# Mutating an antibody Fv against a cupin domain protein

The target was the (S)-ureidoglycine aminohydrolase cupin domain-containing protein from Pseudomonadota.

Target sequence: MTTPIMKSPLAITDLVDWGVIPTMIEGESRTSGKLLHKGPEGRSECGLWVCTPGKWHCHVTGDEFCHFLEGRCTYVHESGEVIEIEPDTAAFFPQDWKGVCTVHETIKKVYMIR

Starting Fv, numbered sequentially along each chain: VH: QVQLKQSDAELVKPGASVKISCKASGYIFIEELFHWVKQKPEQGLDWIGYILSDFDITKYNEKFKDKVTLTADKSSSTASMHLNSLTSEDSAVYFCKRYHRDDDYWGQGTTLTVSS VL: DILMTQSHKFMSTSVGDRVSITCKASQDIGNNVAWYQQKPGRSPKVLIYSGDILDTGVPDRFTGSGSGTDFTLTISNVQSEDLTDYFCQQSYNLELTFGVGTKLELK

Backbone model:
Amino acid sequence: MTTPIMKSPLAITDLVDWGVIPTMIEGESRTSGKLLHKGPEGRSECGLWVCTPGKWHCHVTGDEFCHFLEGRCTYVHESGEVIEIEPDTAAFFPQDWKGVCTVHETIKKVYMIR
Amino acid sequence: QVQLKQSDAELVKPGASVKISCKASGYIFIEELFHWVKQKPEQGLDWIGYILSDFDITKYNEKFKDKVTLTADKSSSTASMHLNSLTSEDSAVYFCKRYHRDDDYWGQGTTLTVSS
Amino acid sequence: DILMTQSHKFMSTSVGDRVSITCKASQDIGNNVAWYQQKPGRSPKVLIYSGDILDTGVPDRFTGSGSGTDFTLTISNVQSEDLTDYFCQQSYNLELTFGVGTKLELK
């Protein structure tokens, strides 16, 4: 009924624990977040996501736009393409993007997946 | 909405094997991670294990590792639990469930009765 | 293994009362607890997840509280349909564990 907004997402620290990454390769990455909106029938979702250091198998199951607000990570696509993420980086992952993510410093991103 | 539809109740003899299936339908953005849970009459819930179909990753509760084999078919969005060497102790209702963030879906349950 | 202990298997109450059901984790799990209601012959239904977040469509007479190791599900203004079984669950790790359940009965 009301328009959801998230003011100052970089400053948000009261996050819901979303648990461990189930596809770990090395270390243990723990996630947390805050949901902003879930679209009709759950066909879209947006919010804030945080992930601690570790290396894990990544499968992006929908088209996902991200703006990484802080932290550092490296994405390696199954084709060999390397994507380096640093603070204030925007990225788009097409549906079924598969690869490996290595989180070097805890990342915080706003995202929308559809 | 996401729905989990389980296979029908089973009545089987001791020593047999059985397969219980769980088909997911509806839109899902996250990796398909299926948990399995056992509930004996008048008893609590026992976690059996999970399977992540995308990566063929399974994890079993040590209690069930010799009893249960979990499989998944990503193309049909179906997870299956195979129970072997059935005894009366395996008589229970078995649930599949999906739990991630604010998503918590349970199948309707599959009653397994092992009777001599 | 993270053990979830519900100390009371049965609790008696009256319609209109306030009742609290407790659950204790064997280690600090932050707010990684969910509360379920289960009616006979039915699958569990989530009431509260992440410690204190009410699931969509659940009446606001249900509240969750606590963090760390001690968690409470509180039912205010108990209704007759609330007289059933309640379980806690931890999800701090992927190896889920459940409390044994508390049956809420009419006094």

Every structure and every effect on binding described here was predicted by computer rather than measured.

## 1. Light N32S

Light N32S was computed to tighten binding to the target. In CDR-L1, both asparagine and the smaller serine hydrogen-bonded to target D17 and packed against it, so that contact did not explain the gain. Shifts elsewhere may have contributed: light Y49 met target V16, and heavy D102 traded its salt bridge with target K38 for a hydrogen bond to target W18. This mutant became the running best.

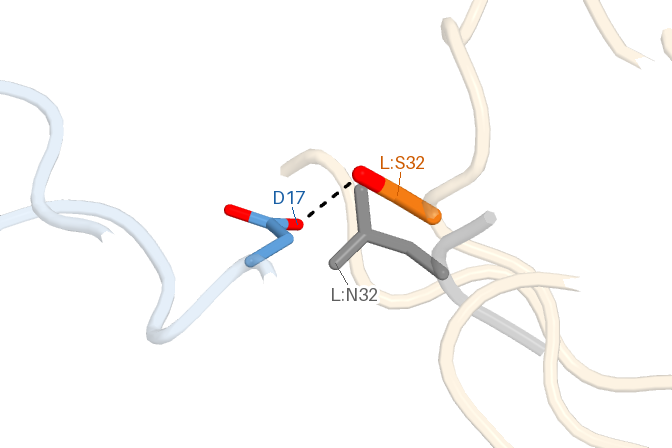
Light N32S beside target D17, with the old side chain in gray, the new one in orange and the target in blue. These views use one predicted model apiece and draw its polar contacts as dashes; the text follows the consensus of the predictions, so the two can differ.

## 2. Heavy I28S + heavy F29L + heavy R101P

When the binder carried heavy I28S + F29L + R101P, its predicted affinity fell. In CDR-H1, position 28 lost only a glancing touch on target T61, and leucine kept most of the phenylalanine's contacts. Proline in CDR-H3, however, gave up the arginine's packing on target W18, salt bridge with E45 and hydrogen bond to Y111. That loss was the likeliest cause, though this mutant alone could not separate the three changes.

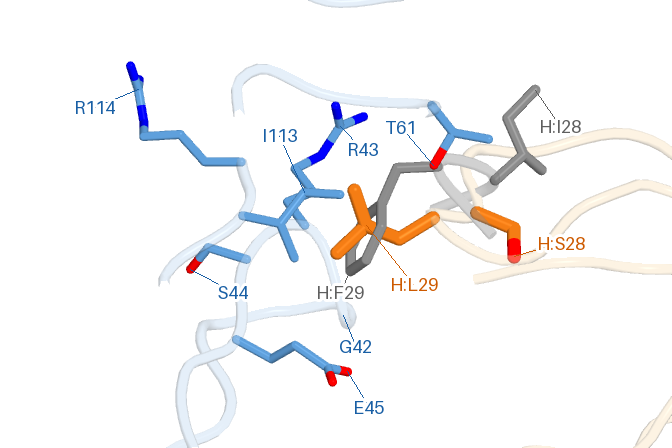
Heavy F29L and I28S with target G42, R43, S44, E45, T61, I113 and R114.

## 3. Heavy F29L

When heavy F29L was made alone, the binder was predicted to bind better. Leucine kept the packing on target R43, S44, E45 and I113 and the backbone hydrogen bond to T61, and it also reached R114. Heavy I30 settled against target I113, and light I53 against target V16, while heavy L52 left target P22. A branched aliphatic side chain apparently fitted here better than a flat ring. The mutation joined light N32S in the running best.

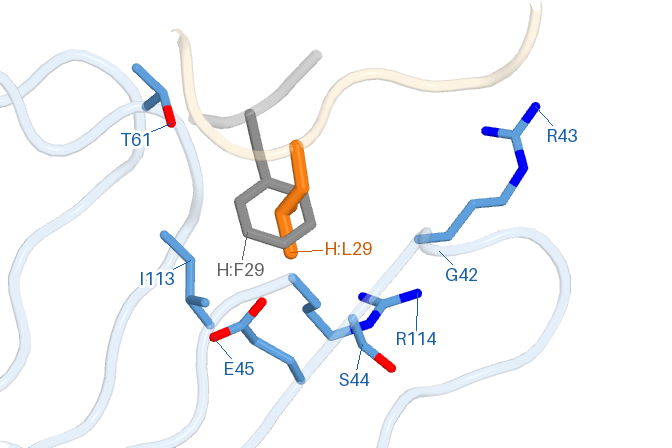
Heavy F29L among target G42, R43, S44, E45, T61, I113 and R114.

## 4. Heavy F55I + light S32D + light Y92F

With heavy F55I + light S32D + light Y92F, modelled affinity fell sharply. Isoleucine in CDR-H2 still touched target T23 but lost the ring's packing on H57 and H59. Light D32 gained a salt bridge with target R30, yet placed a negative charge beside target D17, where serine had made a hydrogen bond. Light F92 preserved the tyrosine's contacts. Lost packing and charge repulsion were both plausible causes.

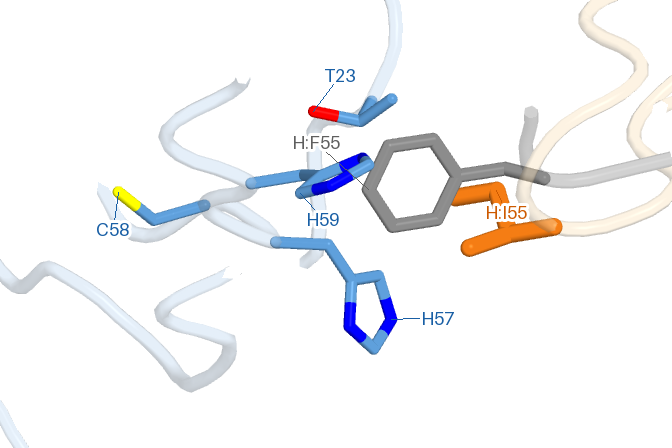
Heavy F55I with target T23, H57, C58 and H59.

## 5. Heavy R101K

For the binder carrying heavy R101K, predicted association was strongly disfavored relative to the running best. Lysine retained the packing on target W18 and the salt bridge with E45, but not the hydrogen bond to Y111. Heavy I30 also lost contact with target I113. Positive charge alone seemed insufficient, perhaps because arginine's flat guanidinium group can donate hydrogen bonds over a wider span.

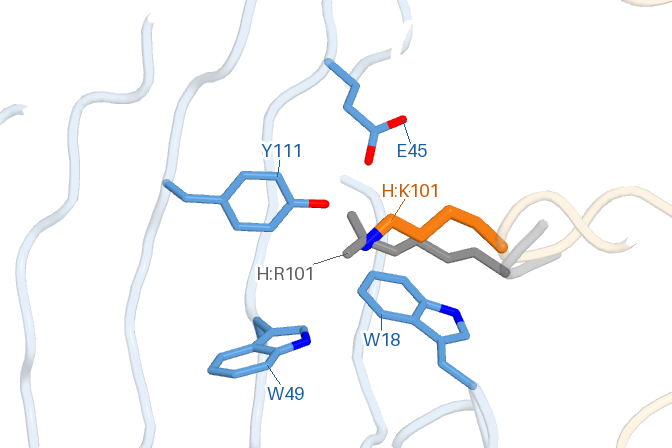
Heavy R101K with target W18, E45, W49 and Y111.

## 6. Heavy R101F + heavy D102N + light Y92E

Heavy R101F + heavy D102N + light Y92E was computed to weaken binding. Phenylalanine lay against target W18 and E45 but could form neither the salt bridge to E45 nor the hydrogen bond to Y111. Heavy N102 kept the hydrogen bond to target W18 while losing touch with L35, and light E92 replaced packing on target R30 with a salt bridge. Losing the arginine probably mattered, though its share was not isolated.

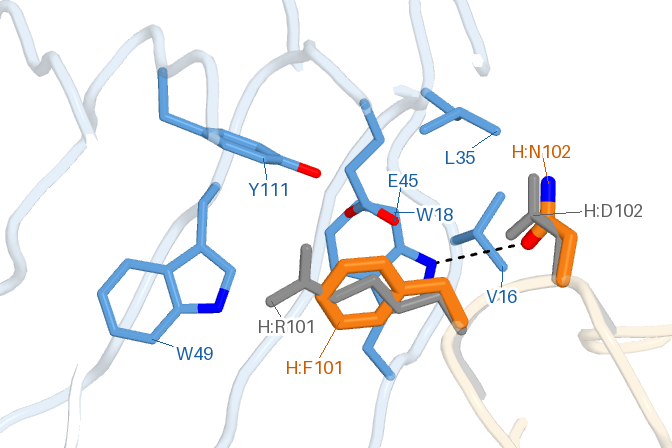
Heavy R101F and D102N with target V16, W18, L35, E45, W49 and Y111.

## 7. Light N31K

When the binder carried light N31K, its expected affinity held about steady. This CDR-L1 asparagine had only grazed target D17, and lysine found no lasting partner despite its complementary charge. Elsewhere, heavy D102 paired with target K38, while light Y49 and I53 left target V16. The running best stood.

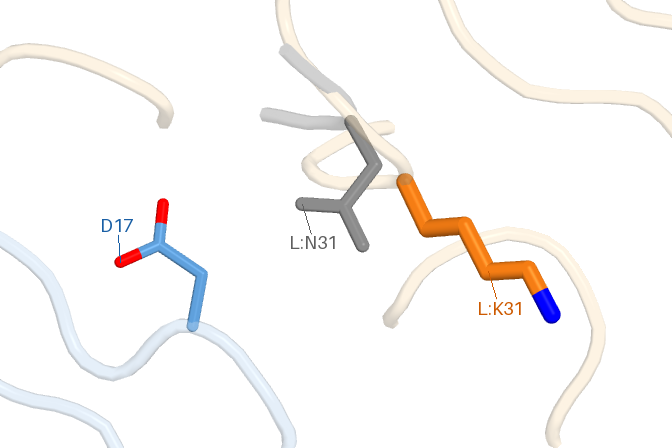
Light N31K near target D17.

## 8. Light Y92W

When light Y92W was made, the binder was predicted to bind about equally well. Tryptophan in CDR-L3 lay against target R30 as tyrosine had, and the backbone hydrogen bond to R30 persisted. The larger ring found no additional partner and was not adopted.

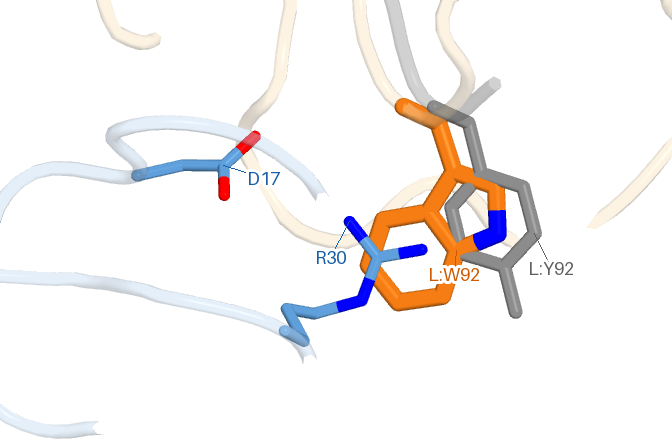
Light Y92W with target D17 and R30.

## 9. Heavy Y27L

With heavy Y27L, computed affinity fell. The CDR-H1 tyrosine had rested against target R43, whereas leucine made no stable contact. Its neighbors lost packing too, heavy L29 on target E45 and heavy I30 on target I113. Aromatic rings offer arginine a broad face, and this one may also have steadied the loop.

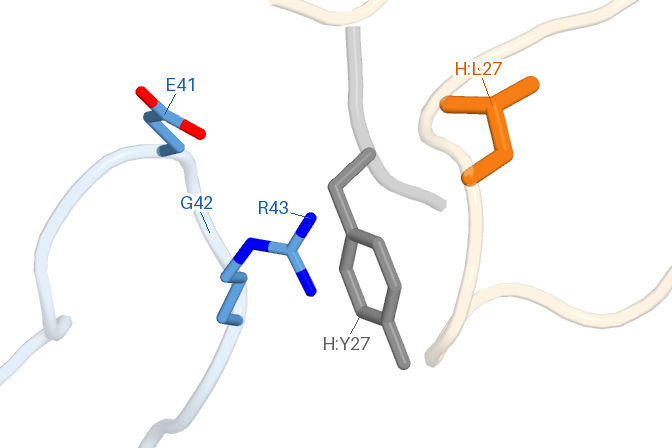
Heavy Y27L with target E41, G42 and R43.

## 10. Heavy I30H

For the binder carrying heavy I30H, modelled association was on par with the running best. This CDR-H1 position exchanged packing on target I113 for a hydrogen bond to target E45, while heavy H100 lost its own bond to that glutamate. Gains and losses may have cancelled, and isoleucine stayed.

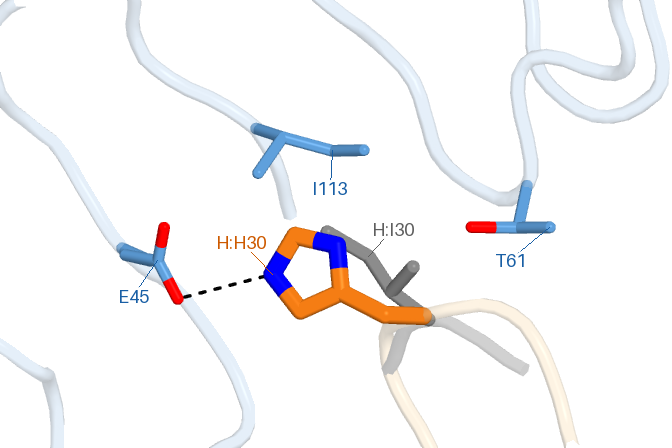
Heavy I30H with target E45, T61 and I113.

## 11. Light I53T

Light I53T was computed to leave binding essentially unaltered. Isoleucine in CDR-L2 had packed against target V16, which the smaller, more polar threonine only brushed. That hydrophobic contact therefore seemed to contribute little. The mutation was not kept.

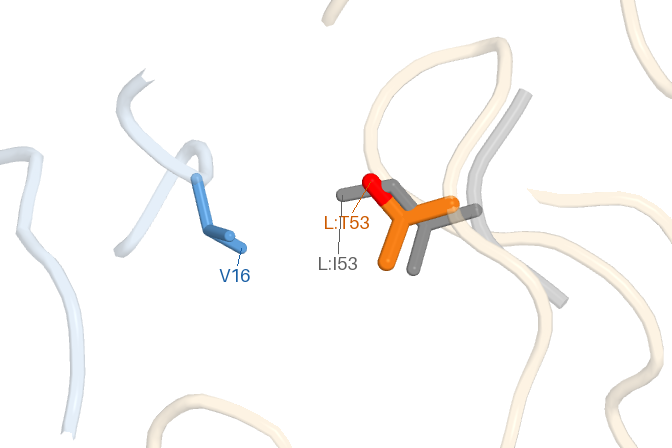
Light I53T beside target V16.

## 12. Light S50N + light Y92D + light L94F

When the binder carried light S50N + Y92D + L94F, its predicted affinity dropped steeply. The contacts did not explain this. Asparagine packed against target V16 and hydrogen-bonded to the backbone of D17, both of which serine had only skimmed. Aspartate swapped packing on target R30 for a salt bridge, and phenylalanine touched target V20 and P22 as leucine had. New polar contacts were thus no guarantee of a better prediction.

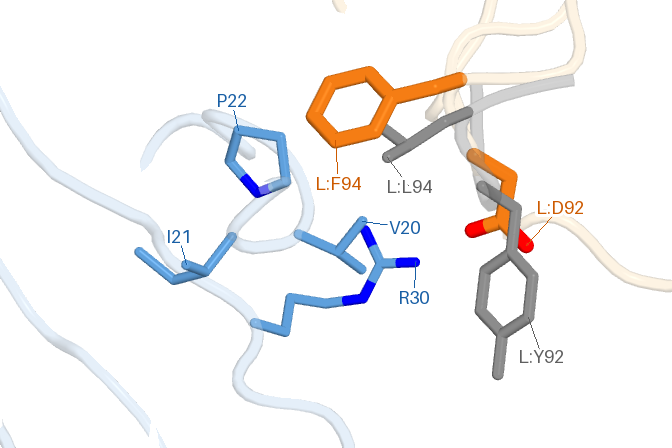
Light L94F and Y92D with target V20, I21, P22 and R30.

## 13. Heavy F55Y

When heavy F55Y was made, the binder was expected to bind about as well as before. Tyrosine preserved the packing on target T23, H57 and H59, and its hydroxyl added no hydrogen bond. Set beside the earlier isoleucine, this suggested that reaching the histidines took an aromatic ring. Phenylalanine remained in the running best.

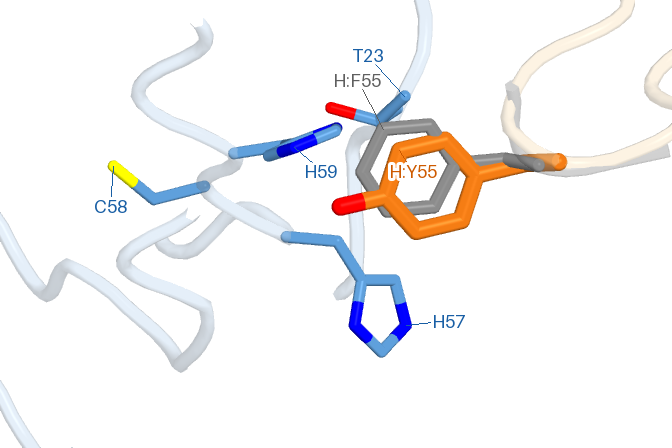
Heavy F55Y with target T23, H57, C58 and H59.

## 14. Heavy R101P

With heavy R101P alone, modelled affinity fell. Proline touched target W18 but had no charge or donor to offer E45 and Y111, and neighboring heavy H100 also lost its hydrogen bond to target E45. This supported a role for the arginine's polar network, although the contacts did not reveal why lysine had cost more than proline.

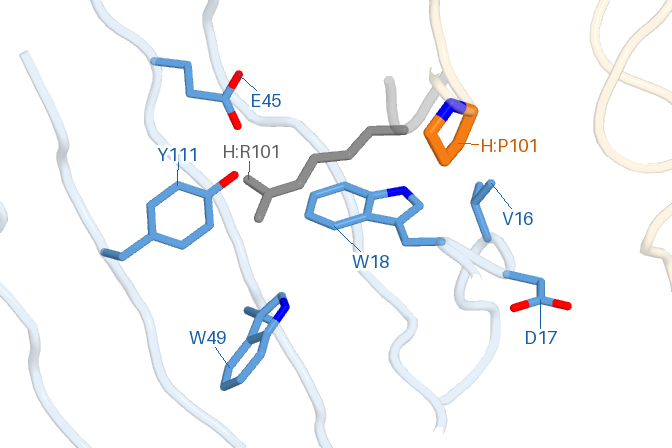
Heavy R101P with target V16, D17, W18, E45, W49 and Y111.

## 15. Heavy D102L

For the binder carrying heavy D102L, predicted association roughly matched the running best. The CDR-H3 aspartate had hydrogen-bonded to target W18 and packed against L35, while leucine merely grazed target V16. Those contacts appeared dispensable, but with nothing gained, aspartate stayed.

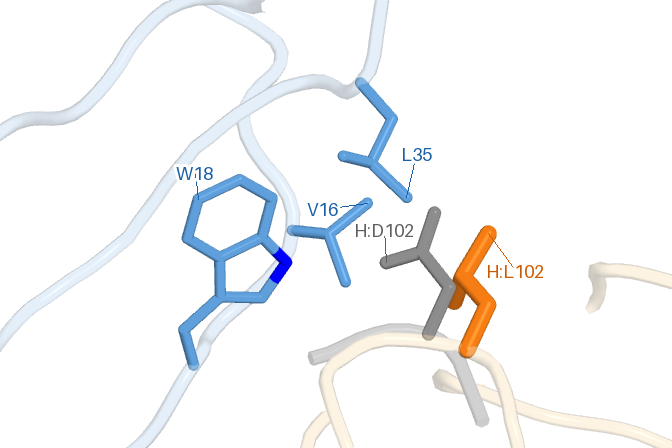
Heavy D102L with target V16, W18 and L35.

## 16. Light S50H

Light S50H was computed to leave binding much the same. Histidine reached farther from CDR-L2 than serine, packing against target V16 and D17 and hydrogen-bonding to the backbone of L15. Light I53 meanwhile lost its hold on target V16. The added contacts brought no clear benefit, and the mutation was set aside.

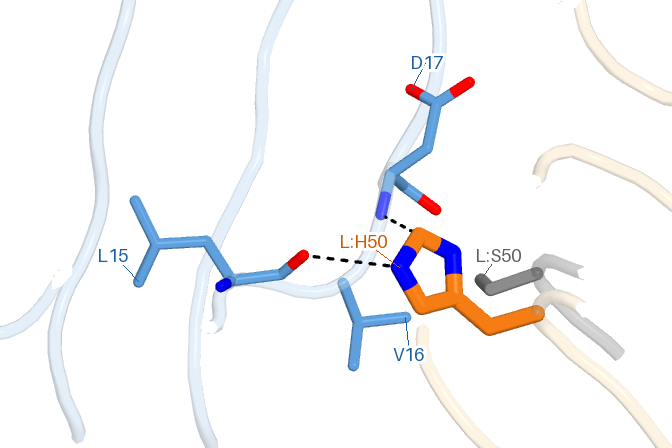
Light S50H with target L15, V16 and D17.

## 17. Heavy S53A + heavy Y99K + light N31K

When heavy S53A + heavy Y99K + light N31K were made together, the binder was predicted to bind better. The contacts gave no clear reason. Heavy position 53 in CDR-H2 had no lasting target contact before or after, and light K31 again found none. In CDR-H3, heavy K99 lost the tyrosine's hydrogen bond to the backbone of target D17 and only brushed that residue. Added positive charge near this aspartate may have helped, but light N31K alone had been neutral, and neither heavy mutation was tested singly. All three entered the running best.

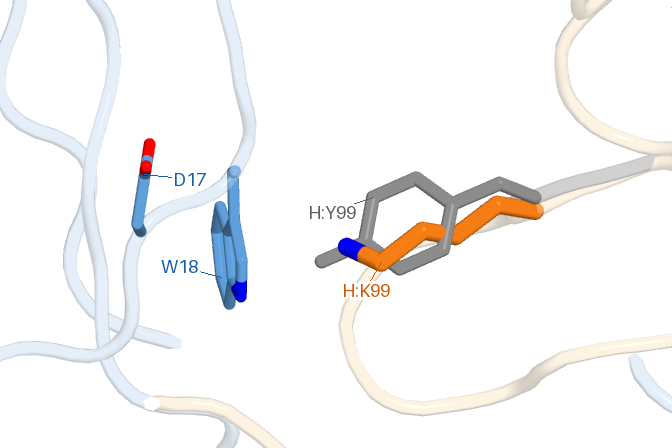
Heavy Y99K with target D17 and W18.

## 18. Heavy L29P + heavy I30G + heavy R101K

With heavy L29P + I30G + R101K, computed affinity fell. Proline lost the leucine's broad packing and its backbone hydrogen bond to target T61, leaving a faint touch on G42, while glycine gave up target I113. This time lysine kept the arginine's partners, including target Y111. The contacts pointed to CDR-H1, though lysine's earlier result meant it could have shared the blame.

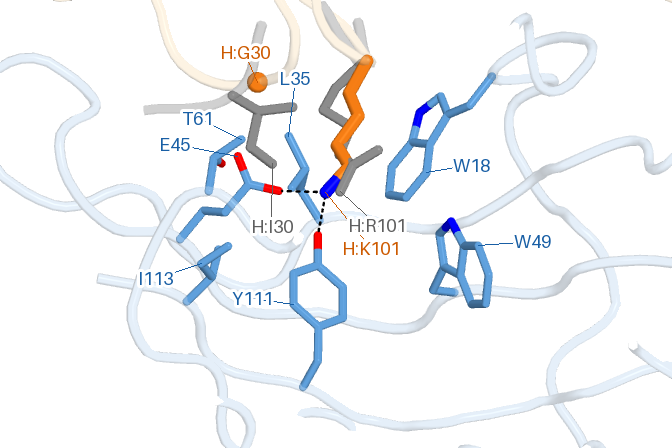
Heavy R101K and I30G with target W18, L35, E45, W49, T61, Y111 and I113.

## The final design and what the predictions favored

Mutant 17 was the overall best, with far better predicted binding than the starting Fv. It carried heavy F29L + S53A + Y99K and light N31K + N32S.

Final Fv: VH: QVQLKQSDAELVKPGASVKISCKASGYILIEELFHWVKQKPEQGLDWIGYILADFDITKYNEKFKDKVTLTADKSSSTASMHLNSLTSEDSAVYFCKRKHRDDDYWGQGTTLTVSS VL: DILMTQSHKFMSTSVGDRVSITCKASQDIGKSVAWYQQKPGRSPKVLIYSGDILDTGVPDRFTGSGSGTDFTLTISNVQSEDLTDYFCQQSYNLELTFGVGTKLELK

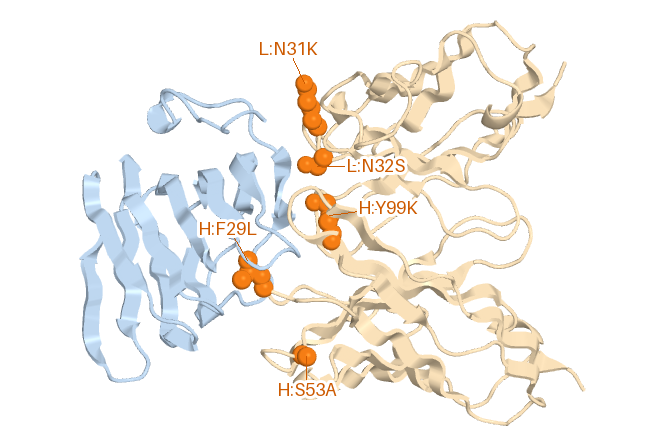
The final complex, with the target in pale blue, the binder in pale orange and side chains that differ from the start as orange spheres.

On the heavy chain, the predictions favored arginine at 101, engaging target W18, E45 and Y111 together. In CDR-H1, they preferred tyrosine over leucine at 27, against target R43, and leucine over phenylalanine at 29, between target R43 to E45 and I113 to R114. Either phenylalanine or tyrosine served at heavy 55, against target H57 and H59.

On the light chain, they favored a small, neutral hydrogen-bonding residue at 32, facing target D17, and accepted tyrosine or tryptophan at 92, against target R30. Light K31 was favored as a set with heavy A53 and K99. Heavy 30 and 102 and light 50 and 53 each tolerated the single substitution tried.

The predictions argued against replacing heavy R101, even with lysine, or removing the ring at heavy 27. Less certainly, since these changes appeared only in combinations, they disfavored acidic residues at light 32 or 92, isoleucine at heavy 55, and proline and glycine at heavy 29 and 30.